# A minibinder against a YafQ family toxin

## The starting design

The starting design was an 89-residue minibinder that laid its second and third helices against a type II toxin-antitoxin system YafQ family toxin from Geovibrionaceae. All structures and binding effects described here were predicted by computation, and none were measured.

Target sequence: MKTIVTTSKFKKDFKAYRHTVEIEEALKDIISYLQQSKQLPVKYKDHPLIGEFKGCRDCHVLNDVVLIYEIDENRIILIRIGNHAKLFG

Starting binder sequence: MSEIEEFLEAVKAQAEKEGRELFVEIIPAEESPSGENTYKITLVGGKGEPESENNFLPPKTPESSLMLRSQAMDPEDFVEYIVEAKKQQ

Computed backbone of the complex, before any changes:
Amino acid sequence: MKTIVTTSKFKKDFKAYRHTVEIEEALKDIISYLQQSKQLPVKYKDHPLIGEFKGCRDCHVLNDVVLIYEIDENRIILIRIGNHAKLFG
Amino acid sequence: MSEIEEFLEAVKAQAEKEGRELFVEIIPAEESPSGENTYKITLVGGKGEPESENNFLPPKTPESSLMLRSQAMDPEDFVEYIVEAKKQQ
């Protein structure tokens, strides 16, 4: 089973959402799918990124909140979380 | 020592720096409706706070939620998270 790793930027980002139950529930769901090596449900709009975040993936935790993550053989790495405009703007 | 135990020890140490004491009560999985260990986490004391915590009812936190929080928050953030939750009750 892949281990969960976070970056210090992710931890800083997460402060804005630490009391938001919907975000926490979605993150648990997303991580569960990724740990089982399953395709994420369509609602999360999971897709690869280019440019600055090449090698990473984007999924929509909520409509306007995205998770930037990377996955390798042994790890799921949570890189950033936040409003789409703030992270990509 | 488990990842959750290590995290809670770090939170306890951080709370002590702020003049607070961390108390953790564990409801075993077999006694919990969720089927997983459930944690009730309380902070007592602190500068300018009442000595009595008689009216605070700590939320029941499933182990899966605590595991996510341990990865998503550093110990200082977690202390703040609990303090904010107490104020909202």
């Amino acid at each position: 089973m892949k281990t969960i790793v976070t970056t210090s930027k992710f931890k800083k980002d997460f402060k804005a959402y630490r009391h938001t139950v919907e975000i926490e529930e979605a993150l648990k769901d997303i991580i569960s799918y990724l740990q089982q090596s399953k395709q994420l449900p369509v609602k999360y709009k999971d897709h690869p990124l280019i440019g600055e975040f090449k090698g990473c993936r984007d999924c929509h935790v909520l409509n306007d909140v995205v998770l930037i993550y990377e996955i390798d053989e042994n790890r799921i790495i949570l890189i950033r979380i936040g409003n789409h405009a703030k992270l990509f703007g | 020592m488990s990842e959750i135990e290590e995290f809670l020890e770090a939170v306890k140490a951080q709370a002590e720096k702020e003049g607070r004491e961390l108390f953790v009560e564990i409801i075993p999985a077999e006694e919990s409706p969720s089927g997983e260990n459930t944690y009730k986490i309380t902070l007592v004391g602190g500068k300018g706070e009442p000595e009595s915590e008689n009216n605070f009812l700590p939320p029941k936190t499933p182990e899966s939620s605590l595991m996510l929080r341990s990865q998503a928050m550093d110990p200082e953030d977690f202390v703040e998270y609990i303090v904010e939750a107490k104020k909202q009750q």

On binder helix 2, Ser65 hydrogen-bonded to the target's Lys28, Leu68 rested against Glu24 and Leu27, and Arg69 formed a salt bridge with Glu24. Binder Gln71 made a backbone hydrogen bond to target Thr6. Binder Ala72 and the loop residue Met73 covered target Phe14, with Met73 also reaching Arg18.

On helix 3, Asp77 paired with the target's Lys15, while Glu80 and Glu84 paired with its Arg18. Binder Tyr81 lay against target Arg18 and His19, and Glu84 also hydrogen-bonded to His19.

Each round made one or more substitutions in the binder and compared the variant with the baseline, meaning the best design up to that point.

## The periphery of the interface

In round 1, the Glu31Asn variant was predicted to bind much less strongly. Glu31 sat in a binder loop with no steady target contact, yet the variant could not be placed on the target with confidence. The contacts did not explain this.

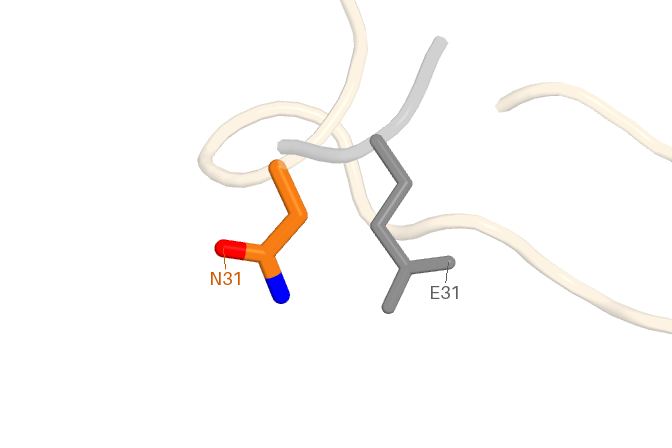
Glu31Asn overlaid on the baseline pose, with the old side chain gray and the new one orange; target residues, blue in close-ups, are too distant to appear here. The close-ups each come from a single predicted structure, whose polar contacts are dashed; some don't hold up in repeat predictions, and the text doesn't count them.

In round 2, incorporating Gln88Leu sharply reduced predicted affinity. This put a hydrophobic side chain near the end of helix 3, where glutamine had made no lasting contact. No reliable pose emerged, again without an evident cause at the interface.

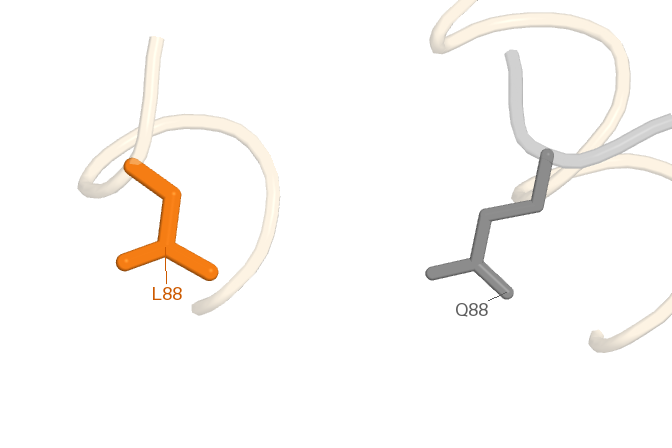
Gln88Leu overlaid on the baseline pose, with no target residue close enough to draw.

With Ile26Lys in round 3, the modelled interaction suffered badly. Ile26 lay in the binder's first strand, out of steady contact with the target, and the variant's placement was uncertain. A charge there may have unsettled the binder's own fold.

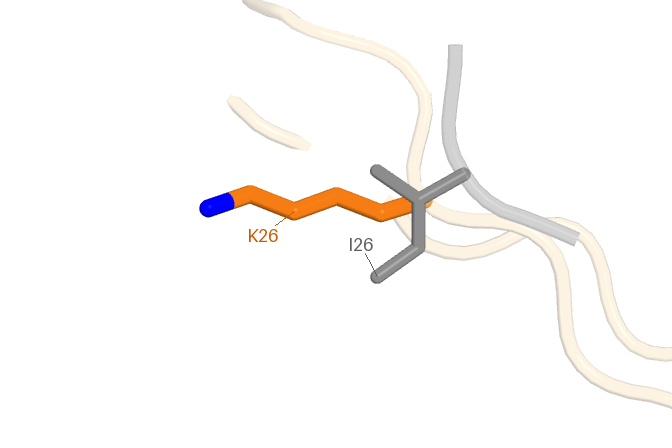
Ile26Lys overlaid on the baseline pose, with no target residue in range.

## Helices 2 and 3 across the target surface

The round 4 variant, carrying Glu80Ile, Tyr81Phe and Glu84Leu, was expected to bind far more weakly. It lacked both carboxylates that had paired with target Arg18, as well as the tyrosine hydroxyl, and had no dependable pose. A wholly nonpolar patch probably suited Arg18 and His19 poorly, though no single substitution could be blamed.

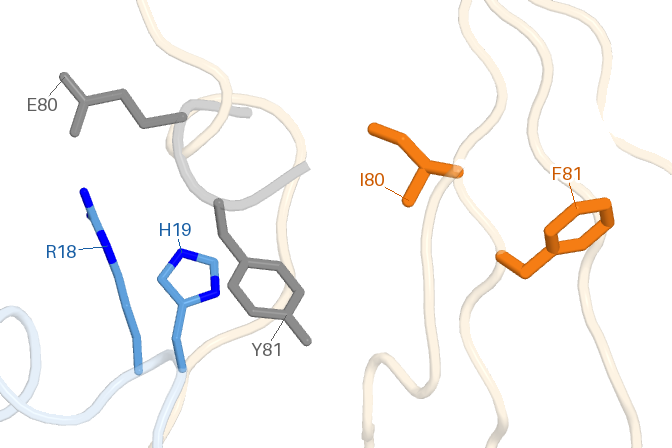
Tyr81Phe and Glu80Ile overlaid on the baseline pose beside target Arg18 and His19.

Incorporating Ser65Ala, Ala72Val and Ala85Leu in round 5 lowered computed affinity. The first removed the hydroxyl that had bonded to target Lys28. The others added bulk against Phe14 and near His19, which Ala85 had only grazed. With the pose in doubt, lost hydrogen bonding and crowding both remained possible causes.

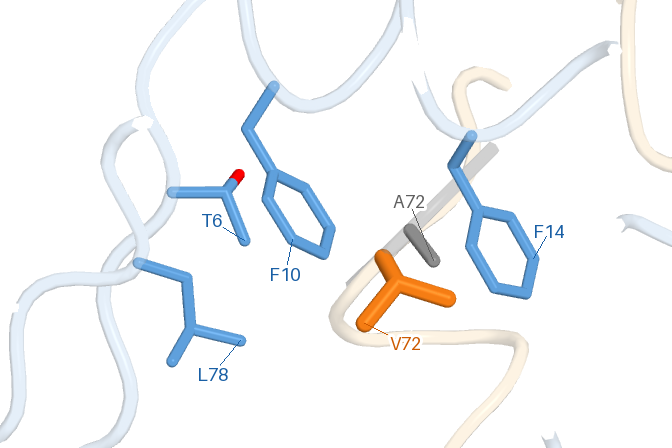
Ala72Val with target Thr6, Phe10, Phe14 and Leu78.

Glu80Pro, in round 6, severely impaired the predicted interaction. Proline could not replace the salt bridge to target Arg18, and its ring and missing amide hydrogen may also have distorted helix 3. The variant found no convincing position on the target.

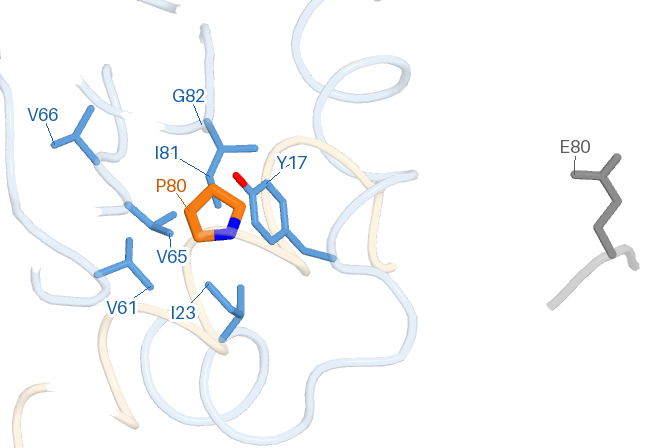
Glu80Pro overlaid on the baseline pose, with target residues including Tyr17, Ile23 and Val61.

In round 7, the Leu68Phe variant was predicted to bind much less tightly. Leucine had fitted against target Glu24 and Leu27, whereas phenylalanine gave no trustworthy pose. The rigid ring may have been the wrong shape for that space, despite also being hydrophobic.

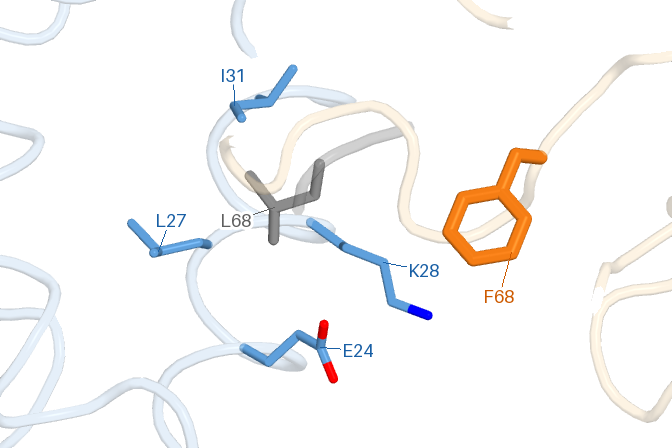
Leu68Phe overlaid on the baseline pose near target Glu24, Leu27, Lys28 and Ile31.

Incorporating Gln71Leu in round 8 greatly boosted predicted affinity. Leucine kept the backbone hydrogen bond to target Thr6 and added packing against Ile4, suggesting that this strand offered a nonpolar surface that glutamine had left unused. Binder Leu68 also gained contact with target Lys28, and Glu80 now packed against Arg18. This variant became the baseline.

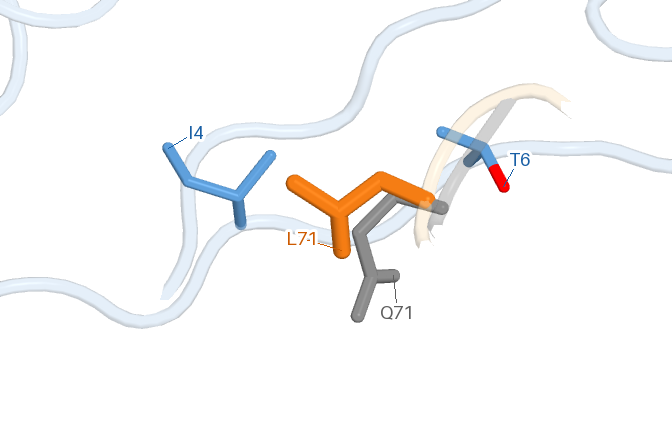
Gln71Leu beside target Ile4 and Thr6.

With Met73Phe in round 9, the computed interaction suffered heavily. Methionine had reached from its loop to target Phe14 and Arg18, but the variant could not be positioned reliably. A flexible chain probably fitted between those residues more easily than a flat ring.

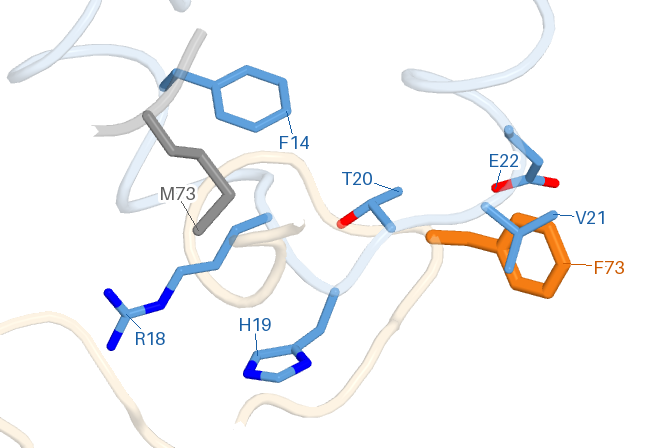
Met73Phe overlaid on the baseline pose near target Phe14, Arg18 and His19.

Round 10 combined Ser64Asp, Asp77Thr and Tyr81Phe, and the variant was expected to bind far less strongly. In the baseline, these positions had hydrogen-bonded to target Lys28, paired with Lys15 and leaned on His19, respectively. Threonine could not preserve the Lys15 salt bridge, but that was only one candidate explanation for the unresolved pose.

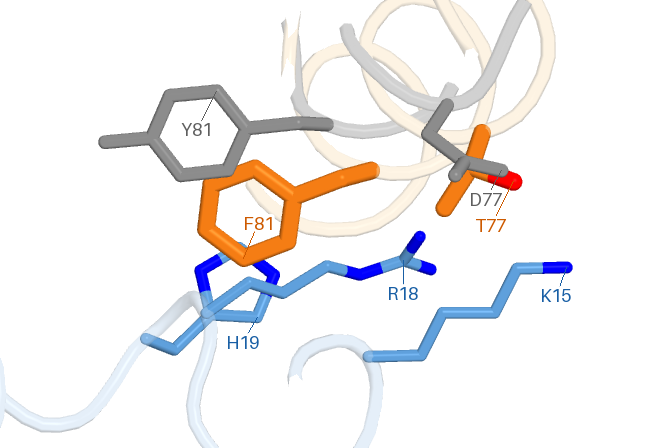
Tyr81Phe and Asp77Thr overlaid on the baseline pose with target Lys15, Arg18 and His19.

Incorporating Leu68Ala, Arg69Gln and Glu84Asp in round 11 cut modelled affinity steeply. Together they removed most of the side chain covering target Glu24, Leu27 and Lys28, neutralized Glu24's salt-bridge partner, and shortened the acid reaching Arg18 and His19. No firm pose remained, and their effects could not be separated.

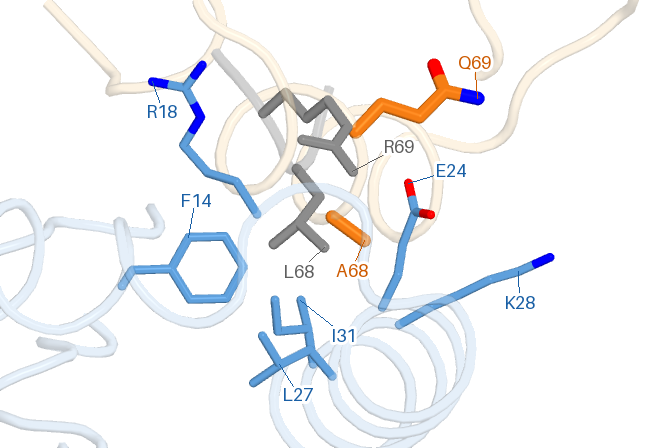
Leu68Ala and Arg69Gln with target Phe14, Arg18, Glu24, Leu27, Lys28 and Ile31.

In round 12, Tyr81Ile left the predicted interaction much worse off. The tyrosine ring had rested on target His19, and the isoleucine variant lacked a credible pose. A short, branched side chain may have been a poor replacement for an aromatic face against histidine.

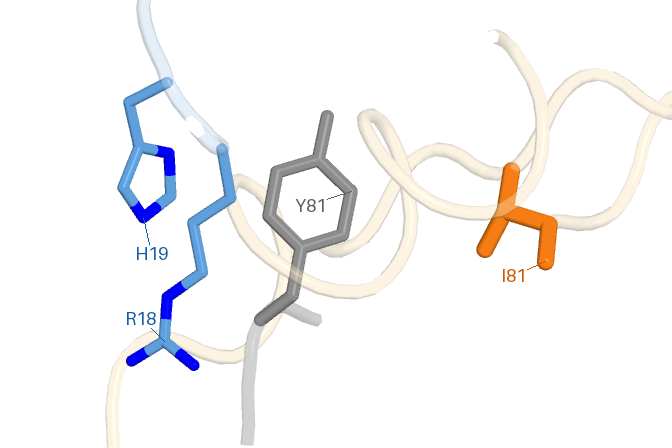
Tyr81Ile overlaid on the baseline pose beside target Arg18 and His19.

## Helix 2 at the target's Phe14, Glu24 and Lys28

The Arg69Asp variant of round 13 was computed to bind far more weakly. Arginine had paired with target Glu24 and hydrogen-bonded to the backbone of Arg18. Aspartate paired with Arg18 instead, and the binder shifted. Its Ser65 lost hydrogen bonds to Glu24 and Lys28, and Leu68 left Leu27 for Phe14. New contacts, from binder Glu3 to the backbone of target Ile4 and from Met67 to Lys28, did not compensate. Repulsion from Glu24 may have driven the move.

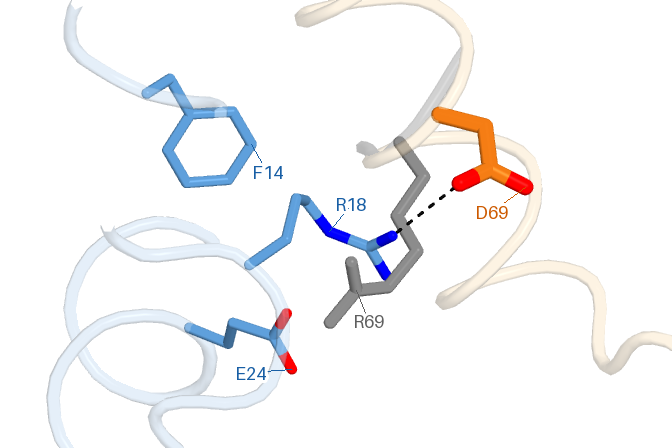
Arg69Asp with target Phe14, Arg18 and Glu24.

Incorporating Ser65Gln in round 14 greatly reduced expected affinity. Serine had hydrogen-bonded to both Glu24 and Lys28 of the target, while glutamine kept only Glu24. Binder Arg69 also lost its bond to the Arg18 backbone. The longer side chain apparently could not bridge the two charged residues as serine had.

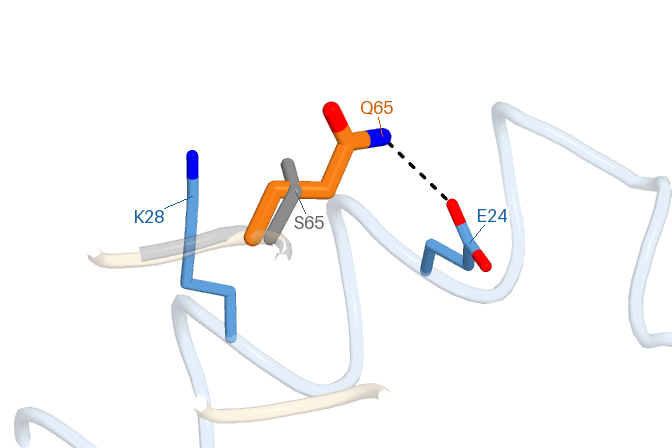
Ser65Gln beside target Glu24 and Lys28.

With Ser64Asp alone in round 15, the modelled interaction deteriorated sharply. Serine had hydrogen-bonded to target Lys28, but aspartate held no steady contact, despite its complementary charge. Geometry seemed to matter more than charge here, and this substitution may have contributed to the round 10 result.

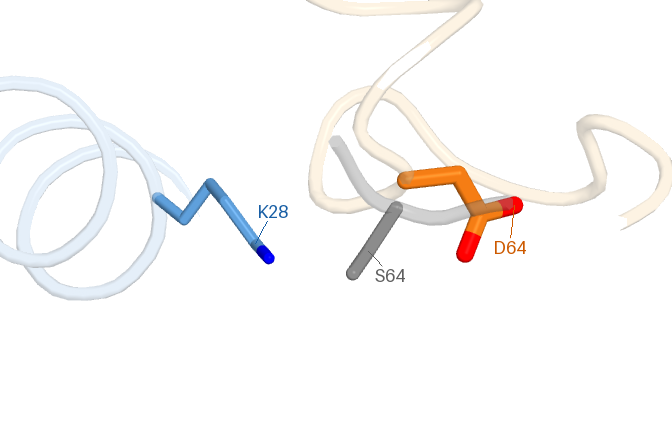
Ser64Asp near target Lys28.

In round 16, the Ala72Gln variant was predicted to bind much less strongly. Alanine's methyl group had sat against target Phe14, and glutamine left the pose undetermined. There was probably little room for a larger residue, which would also fit the round 5 variant containing valine.

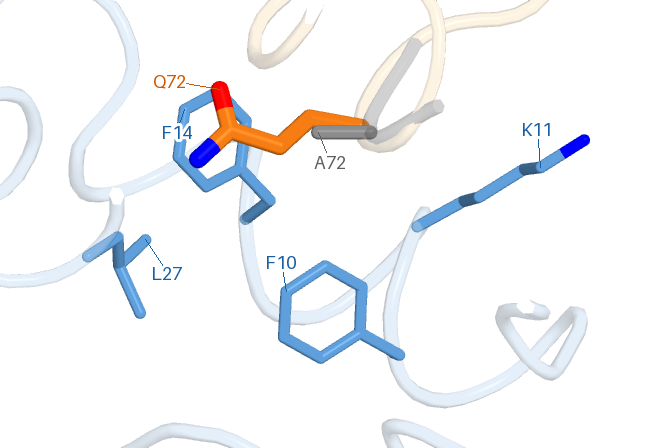
Ala72Gln overlaid on the baseline pose among target Phe10, Lys11, Phe14 and Leu27.

Incorporating Glu6Arg, Pro59Leu and Arg69Phe in round 17 raised predicted affinity. Position 6 in helix 1 and position 59 in strand 3 made no steady target contact before or after. Phe69 gave up arginine's salt bridge and backbone hydrogen bond but packed against target Glu24, presumably along its aliphatic stem. The salt bridge was therefore dispensable in this combination, although the gain could not be assigned to any one substitution. All three entered the baseline.

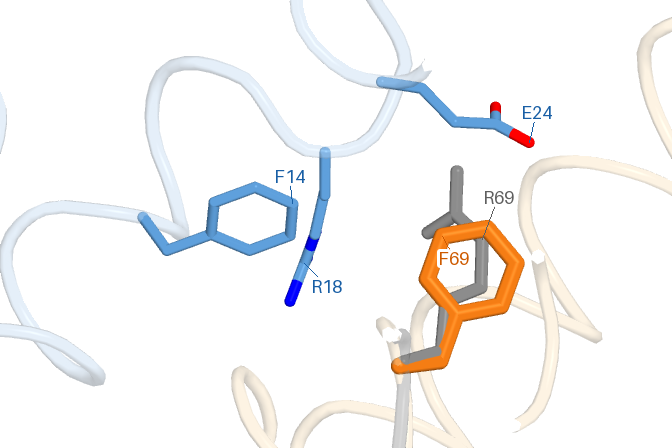
Arg69Phe with target Phe14, Arg18 and Glu24.

## Helix 3 at the target's Arg18 and His19

With Gln14Tyr, Glu31Asn and Ala85Lys in round 18, the computed interaction was essentially unaffected. Binder positions 14 and 31 still made no lasting target contact. Lys85 packed against target His19, which alanine had only brushed, but with no net benefit, so the baseline stood. Glu31Asn was tolerated in this setting, suggesting that its round 1 result depended on context.

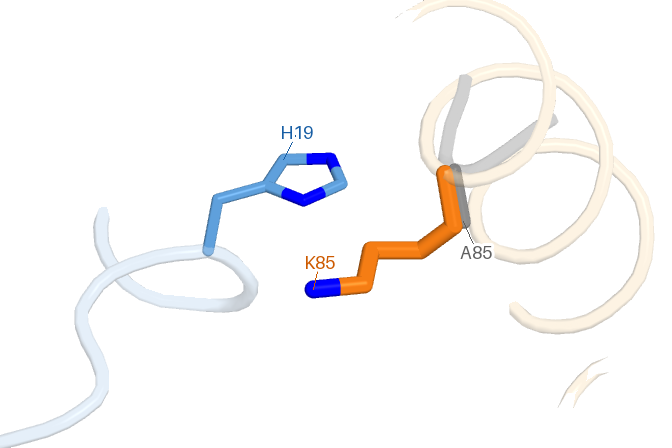
Ala85Lys beside target His19.

The round 19 variant, with Phe69Leu, Glu80Gly and Glu84Asp, was expected to bind far less strongly. Leu69 only skimmed target Phe14 and Glu24, and Gly80 lost the salt bridge to Arg18. Asp84 still paired with Arg18 but no longer reached His19. Binder Tyr81 gained a backbone hydrogen bond to His19, while Ser64 lost its bond to Lys28 and Ser65 its bond to Glu24. Smaller side chains probably loosened both helices, though their separate shares were unknown.

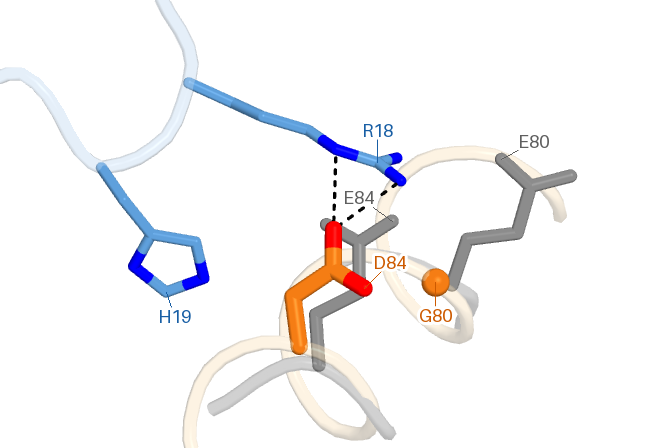
Glu84Asp and Glu80Gly with target Arg18 and His19.

## The final design and what the target wants

The best design was the round 17 variant, carrying Glu6Arg, Pro59Leu, Arg69Phe and Gln71Leu. It was predicted to bind far better than the start, with a confidently modelled interface that also included a salt bridge from binder Asp74 to target Lys11.

Final binder sequence: MSEIERFLEAVKAQAEKEGRELFVEIIPAEESPSGENTYKITLVGGKGEPESENNFLPLKTPESSLMLFSLAMDPEDFVEYIVEAKKQQ

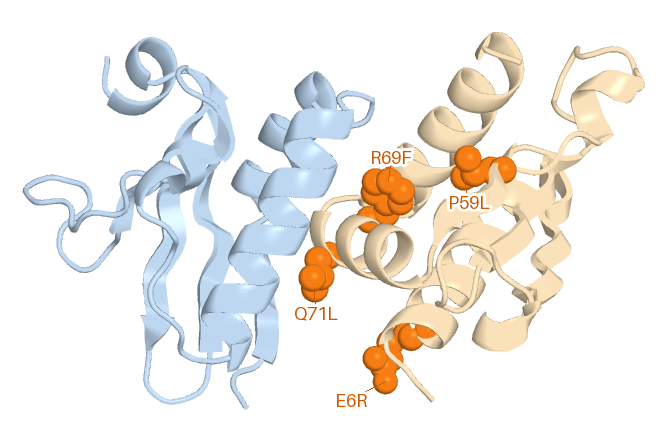
The final complex, with the target pale blue, the binder pale orange and the side chains that differ from the start as orange spheres.

Along helix 2 and the following loop, the predictions favored closely fitted nonpolar side chains: Leu71 against target Ile4, Leu68 against Glu24, Leu27 and Lys28, and small Ala72 and flexible Met73 over Phe14. Leu71 gave the only gain traceable to a single substitution. Serines at 64 and 65 suited target Lys28, with Ser65 also serving Glu24. Position 69 accommodated arginine or, in the best combination, phenylalanine.

On helix 3, the predictions favored keeping Asp77 opposite target Lys15, glutamates at 80 and 84 opposite Arg18, and Tyr81 against His19, although the evidence for 77 and 84 came only from combined substitutions. They argued against phenylalanine at 68 or 73, extra bulk at 65 or 72, aspartate at 64 or 69, proline at 80, isoleucine at 81, and replacing the acidic face of helix 3 with nonpolar residues.